Client: The starting design is an antibody Fv, one heavy chain (HC) and one light chain (LC), aimed at the gliding motility protein GldC from Chitinophagaceae. Residue numbers simply count along each chain.

Target sequence: MHKSTISIDVVLDDNKVPDHISWKASDSSADDAQAAKAMMVAFWDSADKSALRMDLWTKDMMVDEMGDFFYQTLSSMSDTLKRATNYGDLAEDLKAFSKTFNEKFRAKQIAENKAD

Starting design: VH: QVQLQQSDAELVKPGASVKISCKASGYKNKKYEIHWVKQKPEQGLEWIGYINVEYGRTKYNEKFKGKATLTADKSSSTAYMQLNSLTSEDSAVYFCKMYIFEYWGQGTTLTVSS VL: DIVMTQSQKFMSTSLGNRVSVTCKASQNVNMNVAWFQQKPGQSPKTLIYSADMRASGVPDRFTGSGSGTDFTLTINNVQSEDLAEYFCQQSFSLPHTFGGGTKLEIK

The two are predicted to dock like this:
């Protein structure tokens, strides 16, 4: 039996907006806490059969970074789905969608930045 | 169309300081980072650091702390990089760029010569 | 600092051929790799972002692949305008770092 601790510190500004996020794991080889611009945490509550989510990002997180963060998160979720269920076809579908999402997000940002 | 326009080439003496500008135009999102990159002839590219133009937050490559200072004027959408205590090792082409959209400035050539 | 290694400094090919430029990271960088094209006297131009996503306006003969530590830029049907130097860059960890570059010659 081995206990592992993950610590997350969120510093809020005067308007209660995250200014800084740091995290560390007790079993990590890293010496110090790691900085992050964004986090997504989900807990599956077995009693309620629902995901409790904690999604935070710092005020300097860019919109285009958020798109990339979603892309990489979706891509990683496909790998997790494969490992957890062994449904390779569904995992491949999710991975393909993550690429489509990233392309569409990028195209939307480019279109919004064009001159009138 | 998004453009990053950098200031003109500089010829300066050792020990001086220089301030290179990078003006963004055609970009409608207020939250963006301007990254700075150094390129010496026949050598690779080095990342210097970035500044978030909206909030002025910066990060530096440790190699360039004390050498480079990044500032921004969000009202004019202009980022600045000041290089101090210039030596011949600072002679290079310096680029500004945006991160996710990968727009690059045209480069500013700095020549440090006695 | 994460070291990005492009083991081939020079490559030579003929029009219409397929070439692959490789890049190896000294540690895992997930998919946080970009590829740039730089022609003499010009600014770098982004070809690939997020390891395998083609930037806007880049011909589909340029493709990126890989994740983790091993990355490849593939140029199919090489054209004369592809004469350039190609760099990889990781953006996984600060400081961001570049590969040393691979110069492509067209016979």
């Amino acid at each position: 039996m081995h206990k592992s601790t993950i610590s997350i510190d969120v510093v809020l500004d005067d308007n209660k907006v995250p200014d800084h996020i740091s995290w560390k794991a007790s079993d990590s080889s890293a010496d110090d806490a790691q900085a992050a611009k964004a986090m997504m945490v989900a807990f599956w509550d077995s009693a309620d059969k629902s995901a409790l989510r904690m999604d935070l990002w710092t005020k300097d997180m860019m919109v285009d970074e958020m798109g990339d963060f979603f892309y990489q998160t979706l891509s990683s979720m496909s790998d997790t789905l494969k490992r957890a269920t062994n449904y390779g076809d569904l995992a491949e579908d999710l991975k393909a969608f993550s690429k489509t999402f990233n392309e569409k997000f990028r195209a939307k940002q480019i279109a919004e930045n064009k001159a009138d | 169309q998004v453009q990053l326009q950098q200031s003109d080439a500089e010829l300066v003496k050792p020990g001086a300081s220089v301030k290179i500008s990078c003006k963004a135009s055609g970009y409608k999102n207020k939250k963006y980072e301007i990254h700075w990159v150094k390129q010496k002839p026949e050598q690779g590219l080095e990342w210097i650091g970035y500044i978030n133009v909206e909030y002025g937050r910066t990060k530096y490559n440790e190699k360039f702390k004390g050498k480079a200072t990044l500032t921004a004027d969000k009202s004019s959408s202009t980022a600045y990089m000041q290089l101090n205590s210039l030596t011949s090792e600072d002679s290079a082409v310096y680029f500004c760029k945006m991160y996710i959209f990968e727009y690059w400035g045209q480069g500013t050539t700095l020549t440090v010569s006695s | 600092d994460i070291v990005m290694t492009q083991s081939q400094k020079f490559m030579s090919t003929s029009l219409g051929n397929r070439v692959s430029v490789t890049c190896k990271a000294s540690q895992n960088v997930n998919m946080n790799v970009a590829w740039f094209q730089q022609k003499p006297g010009q600014s770098p131009k982004t070809l690939i972002y997020s390891a395998d996503m083609r930037a806007s306006g880049v011909p589909d003969r340029f493709t990126g692949s890989g994740s983790g530590t091993d990355f490849t830029l593939t140029i199919n049907n090489v054209q004369s305008e592809d004469l350039a130097e190609y760099f990889c860059q990781q953006s996984f960890s600060l400081p961001h770092t570049f590969g040393g570059g691979t110069k492509l010659e067209i016979k």

How does it sit on the target?

Consultant: The heavy chain covers most of the site. HC Glu33 forms a salt bridge with target Lys37 and packs on target Met62, though target Glu65, another acid, is close by. HC Arg57 pairs with target Asp19 and Asp60. HC Tyr99, Ile100 and Phe101 lie along target helices, touching Asp64, Glu65, Arg106, Gln109 and Ile110 among others. On the light chain, Asp52 pairs with target Lys99, while Tyr49 and Met53 pack nearby. All of this, including every effect on binding discussed here, is estimated from modelled structures and has not been tested in the laboratory.

Client: Take HC Ile100 in CDR-H3. It packs on target Asp64 and Arg106, and its backbone hydrogen-bonds to Arg106. What does tyrosine in place of Ile100 do?

Consultant: Computed binding stays about level, so the baseline is unchanged. Tyr100 keeps the same contacts, backbone hydrogen bond included. The likely reading is that the added ring and hydroxyl find little new to do here.

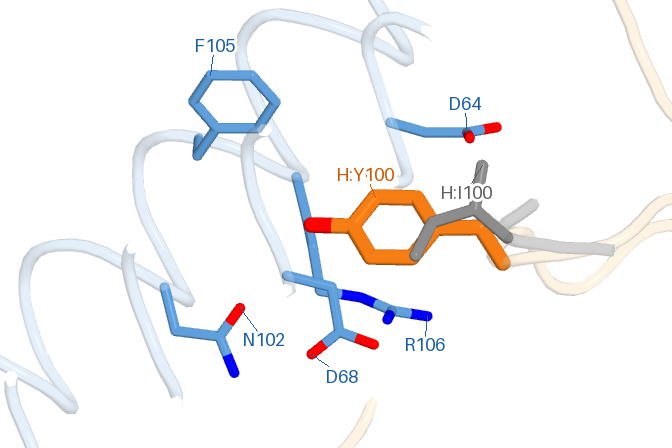
HC Ile100 (gray) and its tyrosine replacement (orange), with target Asp64, Asp68, Asn102, Phe105 and Arg106 in blue. In every panel, a dashed line is a polar contact in that particular model; the text counts only contacts that most of the models share.

Client: In CDR-H1, HC Lys31 reaches a target loop, where its side chain hydrogen-bonds to the backbone of Lys59. The next candidate has tyrosine in place of Lys31.

Consultant: It is predicted to bind more weakly, and the baseline keeps its lysine. Tyr31 makes only slight contact with target Lys59 and Met62, and the hydrogen bond is gone. A bulky aromatic ring is probably a poor substitute for a polar side chain that can bond to this loop's backbone.

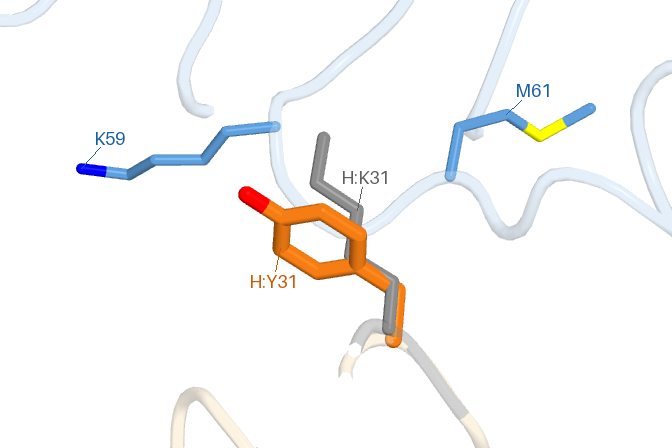
HC Lys31 replaced by tyrosine, with target Lys59 and Met61 drawn.

Client: On the light chain, Met53 in CDR-L2 packs on target Lys99, Asn102 and Glu103. What about arginine in place of Met53?

Consultant: This candidate underperforms the baseline in silico, so methionine stays. Arg53 does gain a salt bridge with target Glu103 and a side-chain hydrogen bond to the backbone of Lys99, but it loses the packing on Asn102. One plausible cost is that it sets a positive charge beside Lys99, which is also positive.

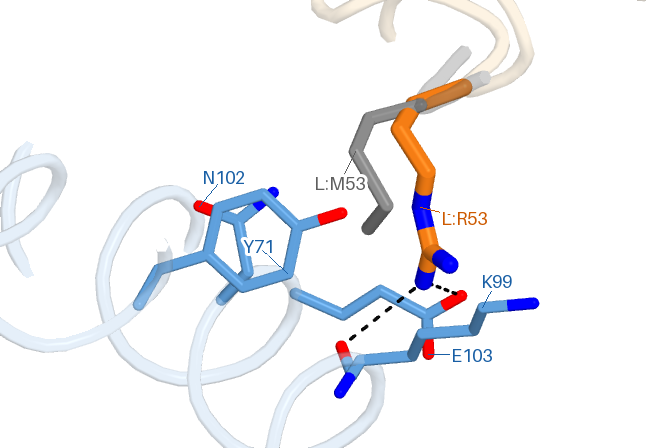
LC Met53 replaced by arginine, with target Tyr71, Lys99, Asn102 and Glu103 drawn.

Client: HC Tyr32, in CDR-H1, only grazes target Met62. The mutation is histidine in place of Tyr32.

Consultant: There is no real change in predicted binding, and the baseline stands. His32 grazes Met62 just as the tyrosine does. A side chain with so little contact probably has little influence on binding.

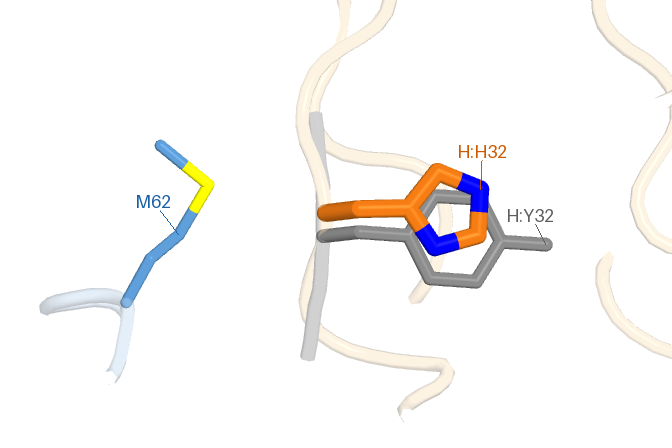
HC Tyr32 replaced by histidine, with target Met62 drawn.

Client: The next candidate carries two mutations in CDR-H1: asparagine in place of HC Lys31 and glutamine in place of HC Glu33. Lys31 bonds to the backbone of target Lys59. Glu33 pairs with target Lys37 and packs on Met62, close to the like-charged Glu65.

Consultant: Computed binding goes down, and neither mutation is carried forward. The model gives no reliable placement for the new side chains, so there are no new contacts to read. Glutamine has no charge to pair with Lys37, which may matter, but this candidate alone can't separate the two mutations.

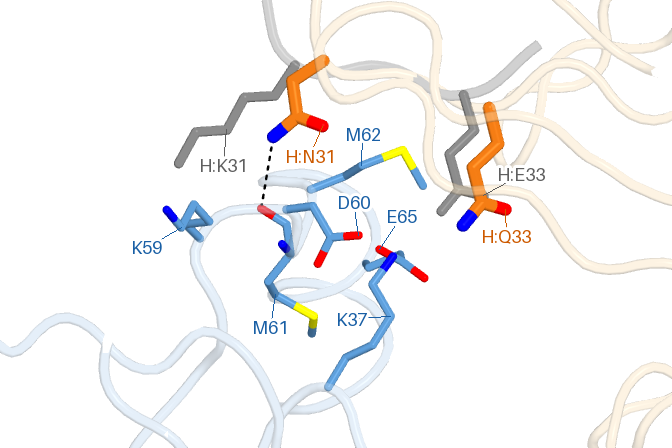
HC Lys31 to asparagine and HC Glu33 to glutamine, with target Lys37, Lys59, Asp60, Met61, Met62 and Glu65 drawn.

Client: Now HC Glu33 alone, with the same salt bridge to target Lys37 and packing on Met62. Isoleucine in place of Glu33 would swap the acid for a greasy side chain.

Consultant: Predicted binding falls by a wide margin, and the baseline keeps Glu33. Again the model offers no dependable position for the new residue. Isoleucine can't form a salt bridge, so target Lys37 probably loses its partner.

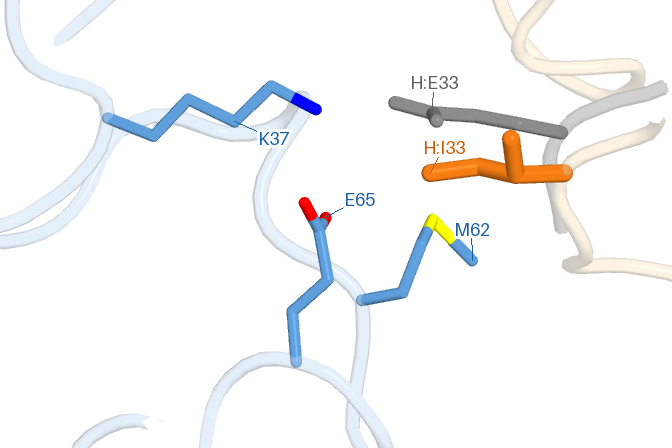
HC Glu33 replaced by isoleucine, with target Lys37, Met62 and Glu65 drawn.

Client: LC Tyr49 is a framework residue that packs on target Arg106. Phenylalanine in place of Tyr49 removes only the hydroxyl.

Consultant: The candidate is predicted to bind about as well as the baseline, which stays as it is. Phe49 packs on Arg106 in the same way, which suggests that the ring matters here more than the hydroxyl.

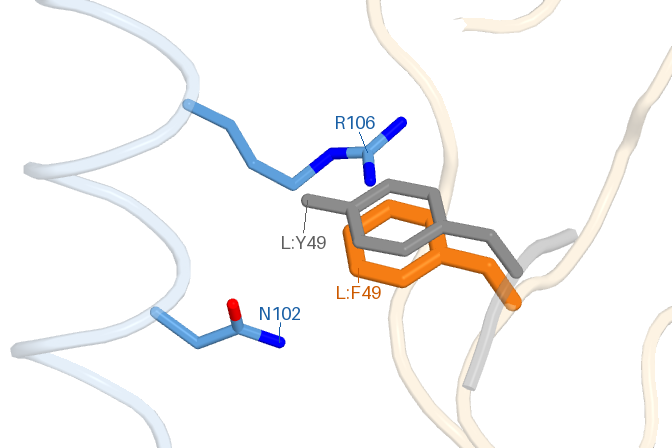
LC Tyr49 replaced by phenylalanine, with target Asn102 and Arg106 drawn.

Client: Back to HC Glu33, which pairs with target Lys37. This time the mutation is glutamine in place of Glu33, with Lys31 left alone.

Consultant: It is predicted to bind much more weakly, and Glu33 remains. No trustworthy placement comes out for Gln33. Since glutamine is close to glutamate in size but uncharged, the loss of charge is the likeliest cause.

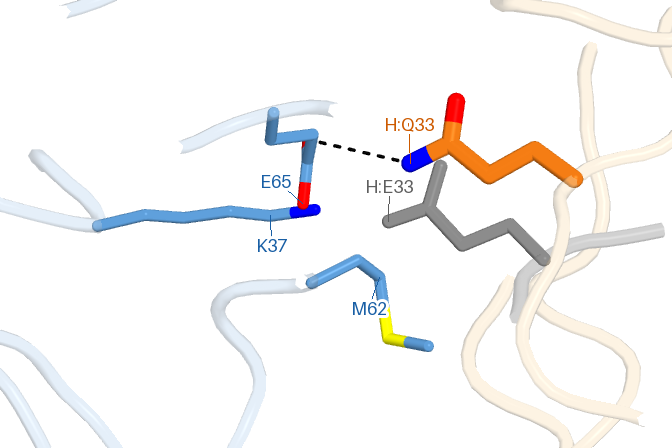
HC Glu33 replaced by glutamine, with target Lys37, Met62 and Glu65 drawn.

Client: And the other half of that pair: asparagine in place of HC Lys31, whose side chain bonds to the backbone of target Lys59. Glu33 is untouched.

Consultant: This one outperforms the baseline in silico, and Asn31 is carried forward. Asn31 hydrogen-bonds to the backbone of both Lys59 and Met61 and packs on target Asp60 and Met62. A short polar side chain seems to fit close against this loop.

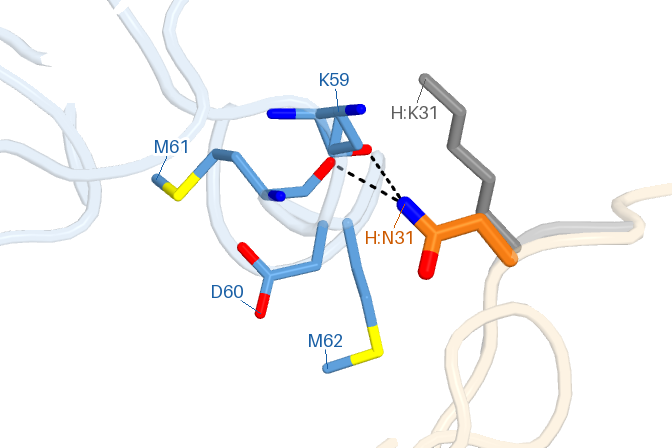
HC Lys31 replaced by asparagine, with target Lys59, Asp60, Met61 and Met62 drawn.

Client: With Asn31 in the baseline, look at HC Tyr55 in CDR-H2. It packs on target Lys59 and Asp60, and its side chain bonds to the backbone of Lys59. What does tryptophan in place of Tyr55 do?

Consultant: Predicted binding barely moves, so Tyr55 stays. Trp55 reproduces the packing and the hydrogen bond. The larger ring system apparently adds nothing that the tyrosine lacks.

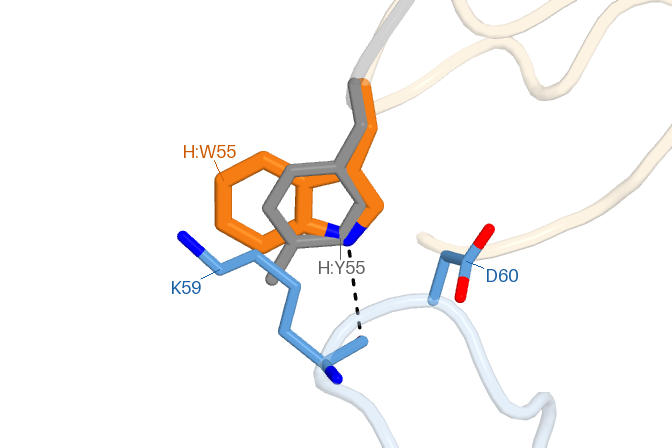
HC Tyr55 replaced by tryptophan, with target Lys59 and Asp60 drawn.

Client: LC Ser50, in CDR-L2, hydrogen-bonds to target Asn102. The candidate has tyrosine in place of Ser50.

Consultant: It comes out level with the baseline, which keeps the serine. Tyr50 packs on target Tyr71 and Gln72 instead, while neighbouring LC Tyr49 picks up a hydrogen bond to Asn102. New packing probably offsets the lost serine contact.

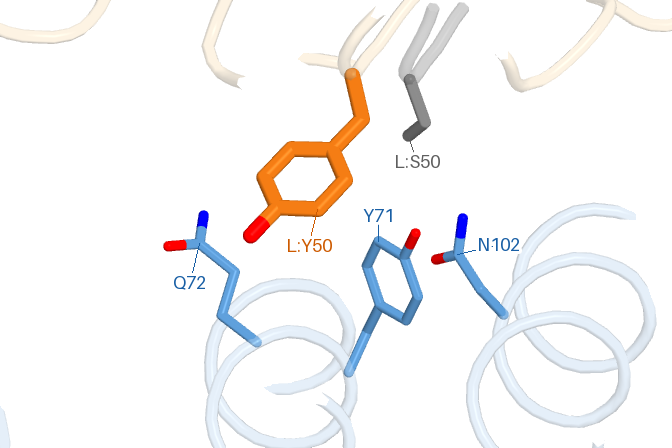
LC Ser50 replaced by tyrosine, with target Tyr71, Gln72 and Asn102 drawn.

Client: Return to HC Ile100, which in the current baseline packs on target Asp64. The mutation is arginine in place of Ile100.

Consultant: Computed binding goes up, and Arg100 joins Asn31 in the baseline. The arginine packs on target Asp64 and Asp68 and hydrogen-bonds to Asn102, while its backbone bonds to Arg106. It does sit near the like-charged Arg106, but a positive side chain beside two acids probably more than makes up for that.

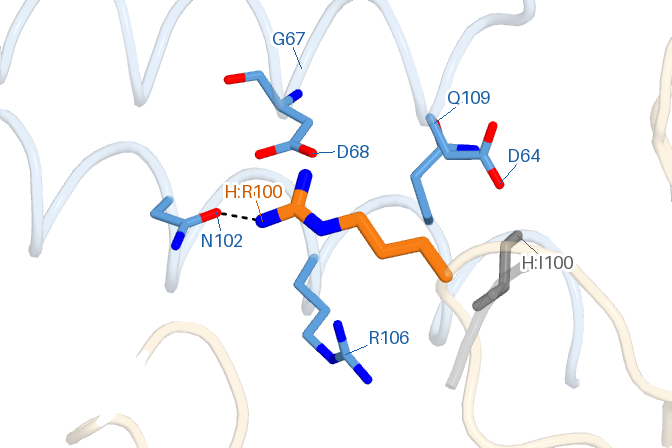
HC Ile100 replaced by arginine, with target Asp64, Gly67, Asp68, Asn102, Arg106 and Gln109 drawn.

Client: HC Tyr55 again, now packing on target Lys59 and Asp60 without the hydrogen bond. What of phenylalanine in place of Tyr55?

Consultant: The prediction is a near tie, and the baseline is unchanged. Phe55 packs on the same two residues, so the ring seems to be enough without the hydroxyl.

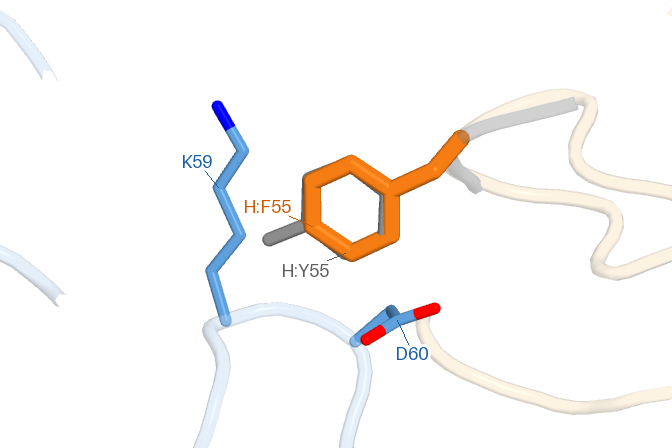
HC Tyr55 replaced by phenylalanine, with target Lys59 and Asp60 drawn.

Client: Another double mutation in CDR-H1: phenylalanine in place of HC Tyr27, which packs on target Asn113, and glycine in place of HC Glu33, which pairs with target Lys37.

Consultant: Computed binding drops sharply, and both mutations are left out. Neither new residue gets a reliable placement. Glycine has no side chain to pair with Lys37, which fits the other losses at position 33, but the share due to Phe27 is unknown.

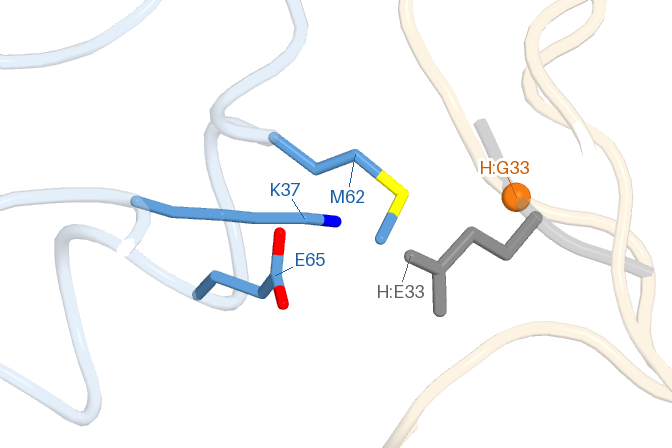
HC Glu33 replaced by glycine, with target Lys37, Met62 and Glu65 drawn.

Client: Does LC Tyr49, still packing on target Arg106, behave differently now that HC Arg100 is present? The mutation is again phenylalanine in place of Tyr49.

Consultant: It performs on a par with the baseline in silico, and Tyr49 stays. The packing on Arg106 is kept, so the hydroxyl still looks dispensable.

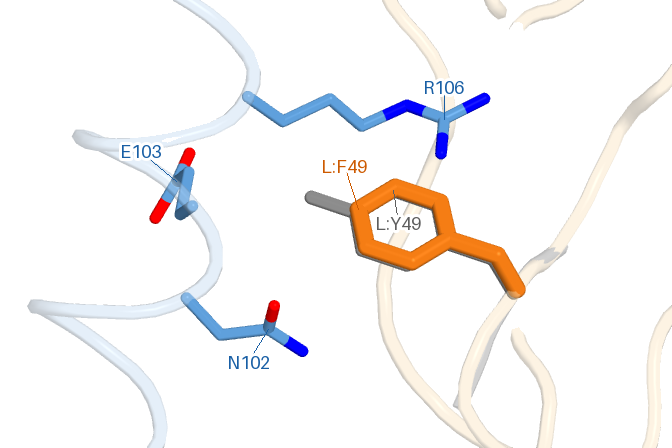
LC Tyr49 replaced by phenylalanine in the Arg100 background, with target Asn102, Glu103 and Arg106 drawn.

Client: The next candidate pairs phenylalanine in place of HC Tyr55, which packs on target Lys59 and Asp60, with aspartate in place of HC Phe101, which packs on target Asp64, Gln109 and Ile110.

Consultant: It is predicted to bind more tightly than the baseline, and both mutations are carried forward. Phe55 keeps its packing. Asp101 itself only brushes target Arg106, but nearby HC Arg100 gains a salt bridge with target Asp64, and HC Tyr99 gains packing on and a hydrogen bond to Asp68. Because Phe55 alone is neutral, Asp101 probably matters more, though a joint effect can't be excluded. Its own few contacts don't explain the gain.

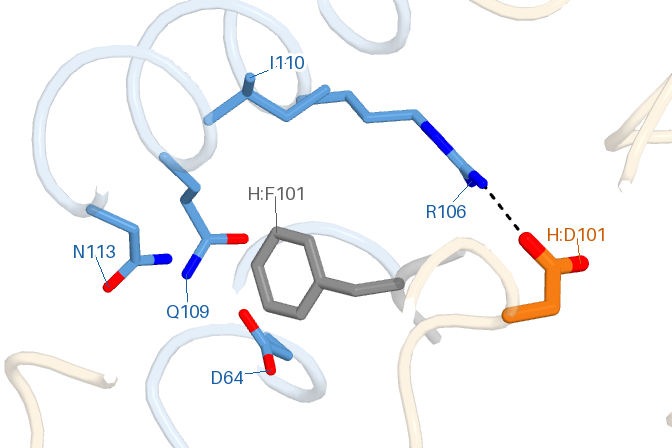
HC Phe101 replaced by aspartate, with target Asp64, Arg106, Gln109, Ile110 and Asn113 drawn.

Client: Where does that leave the design?

Consultant: This candidate is the overall best, predicted to bind far more tightly than the starting design. It carries four mutations, all on the heavy chain: Asn31, Phe55, Arg100 and Asp101.

Final design: VH: QVQLQQSDAELVKPGASVKISCKASGYKNKNYEIHWVKQKPEQGLEWIGYINVEFGRTKYNEKFKGKATLTADKSSSTAYMQLNSLTSEDSAVYFCKMYRDEYWGQGTTLTVSS VL: DIVMTQSQKFMSTSLGNRVSVTCKASQNVNMNVAWFQQKPGQSPKTLIYSADMRASGVPDRFTGSGSGTDFTLTINNVQSEDLAEYFCQQSFSLPHTFGGGTKLEIK

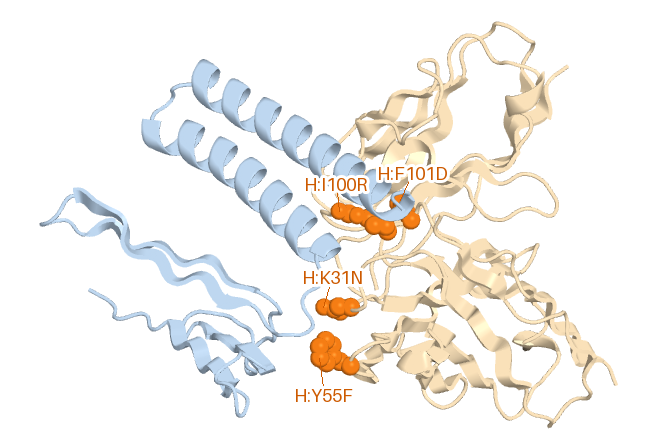
The whole final complex, target pale blue and binder pale orange, with the side chains that differ from the start as orange spheres.

Client: So what does this target want from a binder?

Consultant: The predictions favor matching its charges first. HC position 33 needs an acid facing target Lys37: glutamine and isoleucine each cost a great deal, and glycine does too, although it comes with a second mutation. At HC 100, arginine suits the acidic patch of target Asp64 and Asp68, where tyrosine is no better than isoleucine. HC Arg57, facing target Asp19 and Asp60, and LC Asp52, facing Lys99, look worth keeping for the same reason, but neither is varied here.

Next comes fit. HC 31 favors a short polar side chain that bonds to the loop backbone around target Lys59 and Met61; asparagine beats lysine, and tyrosine does worse. HC 55 and LC 49 want an aromatic ring, with no clear need for a hydroxyl. LC 53 favors methionine over arginine near Lys99. HC 32 and LC 50 tolerate the changes tried.

Aspartate at HC 101 looks favorable, with the doubt that it is only seen together with Phe55. The main things to avoid are removing the acid at HC 33, putting a bulky ring at HC 31, and adding positive charge at LC 53.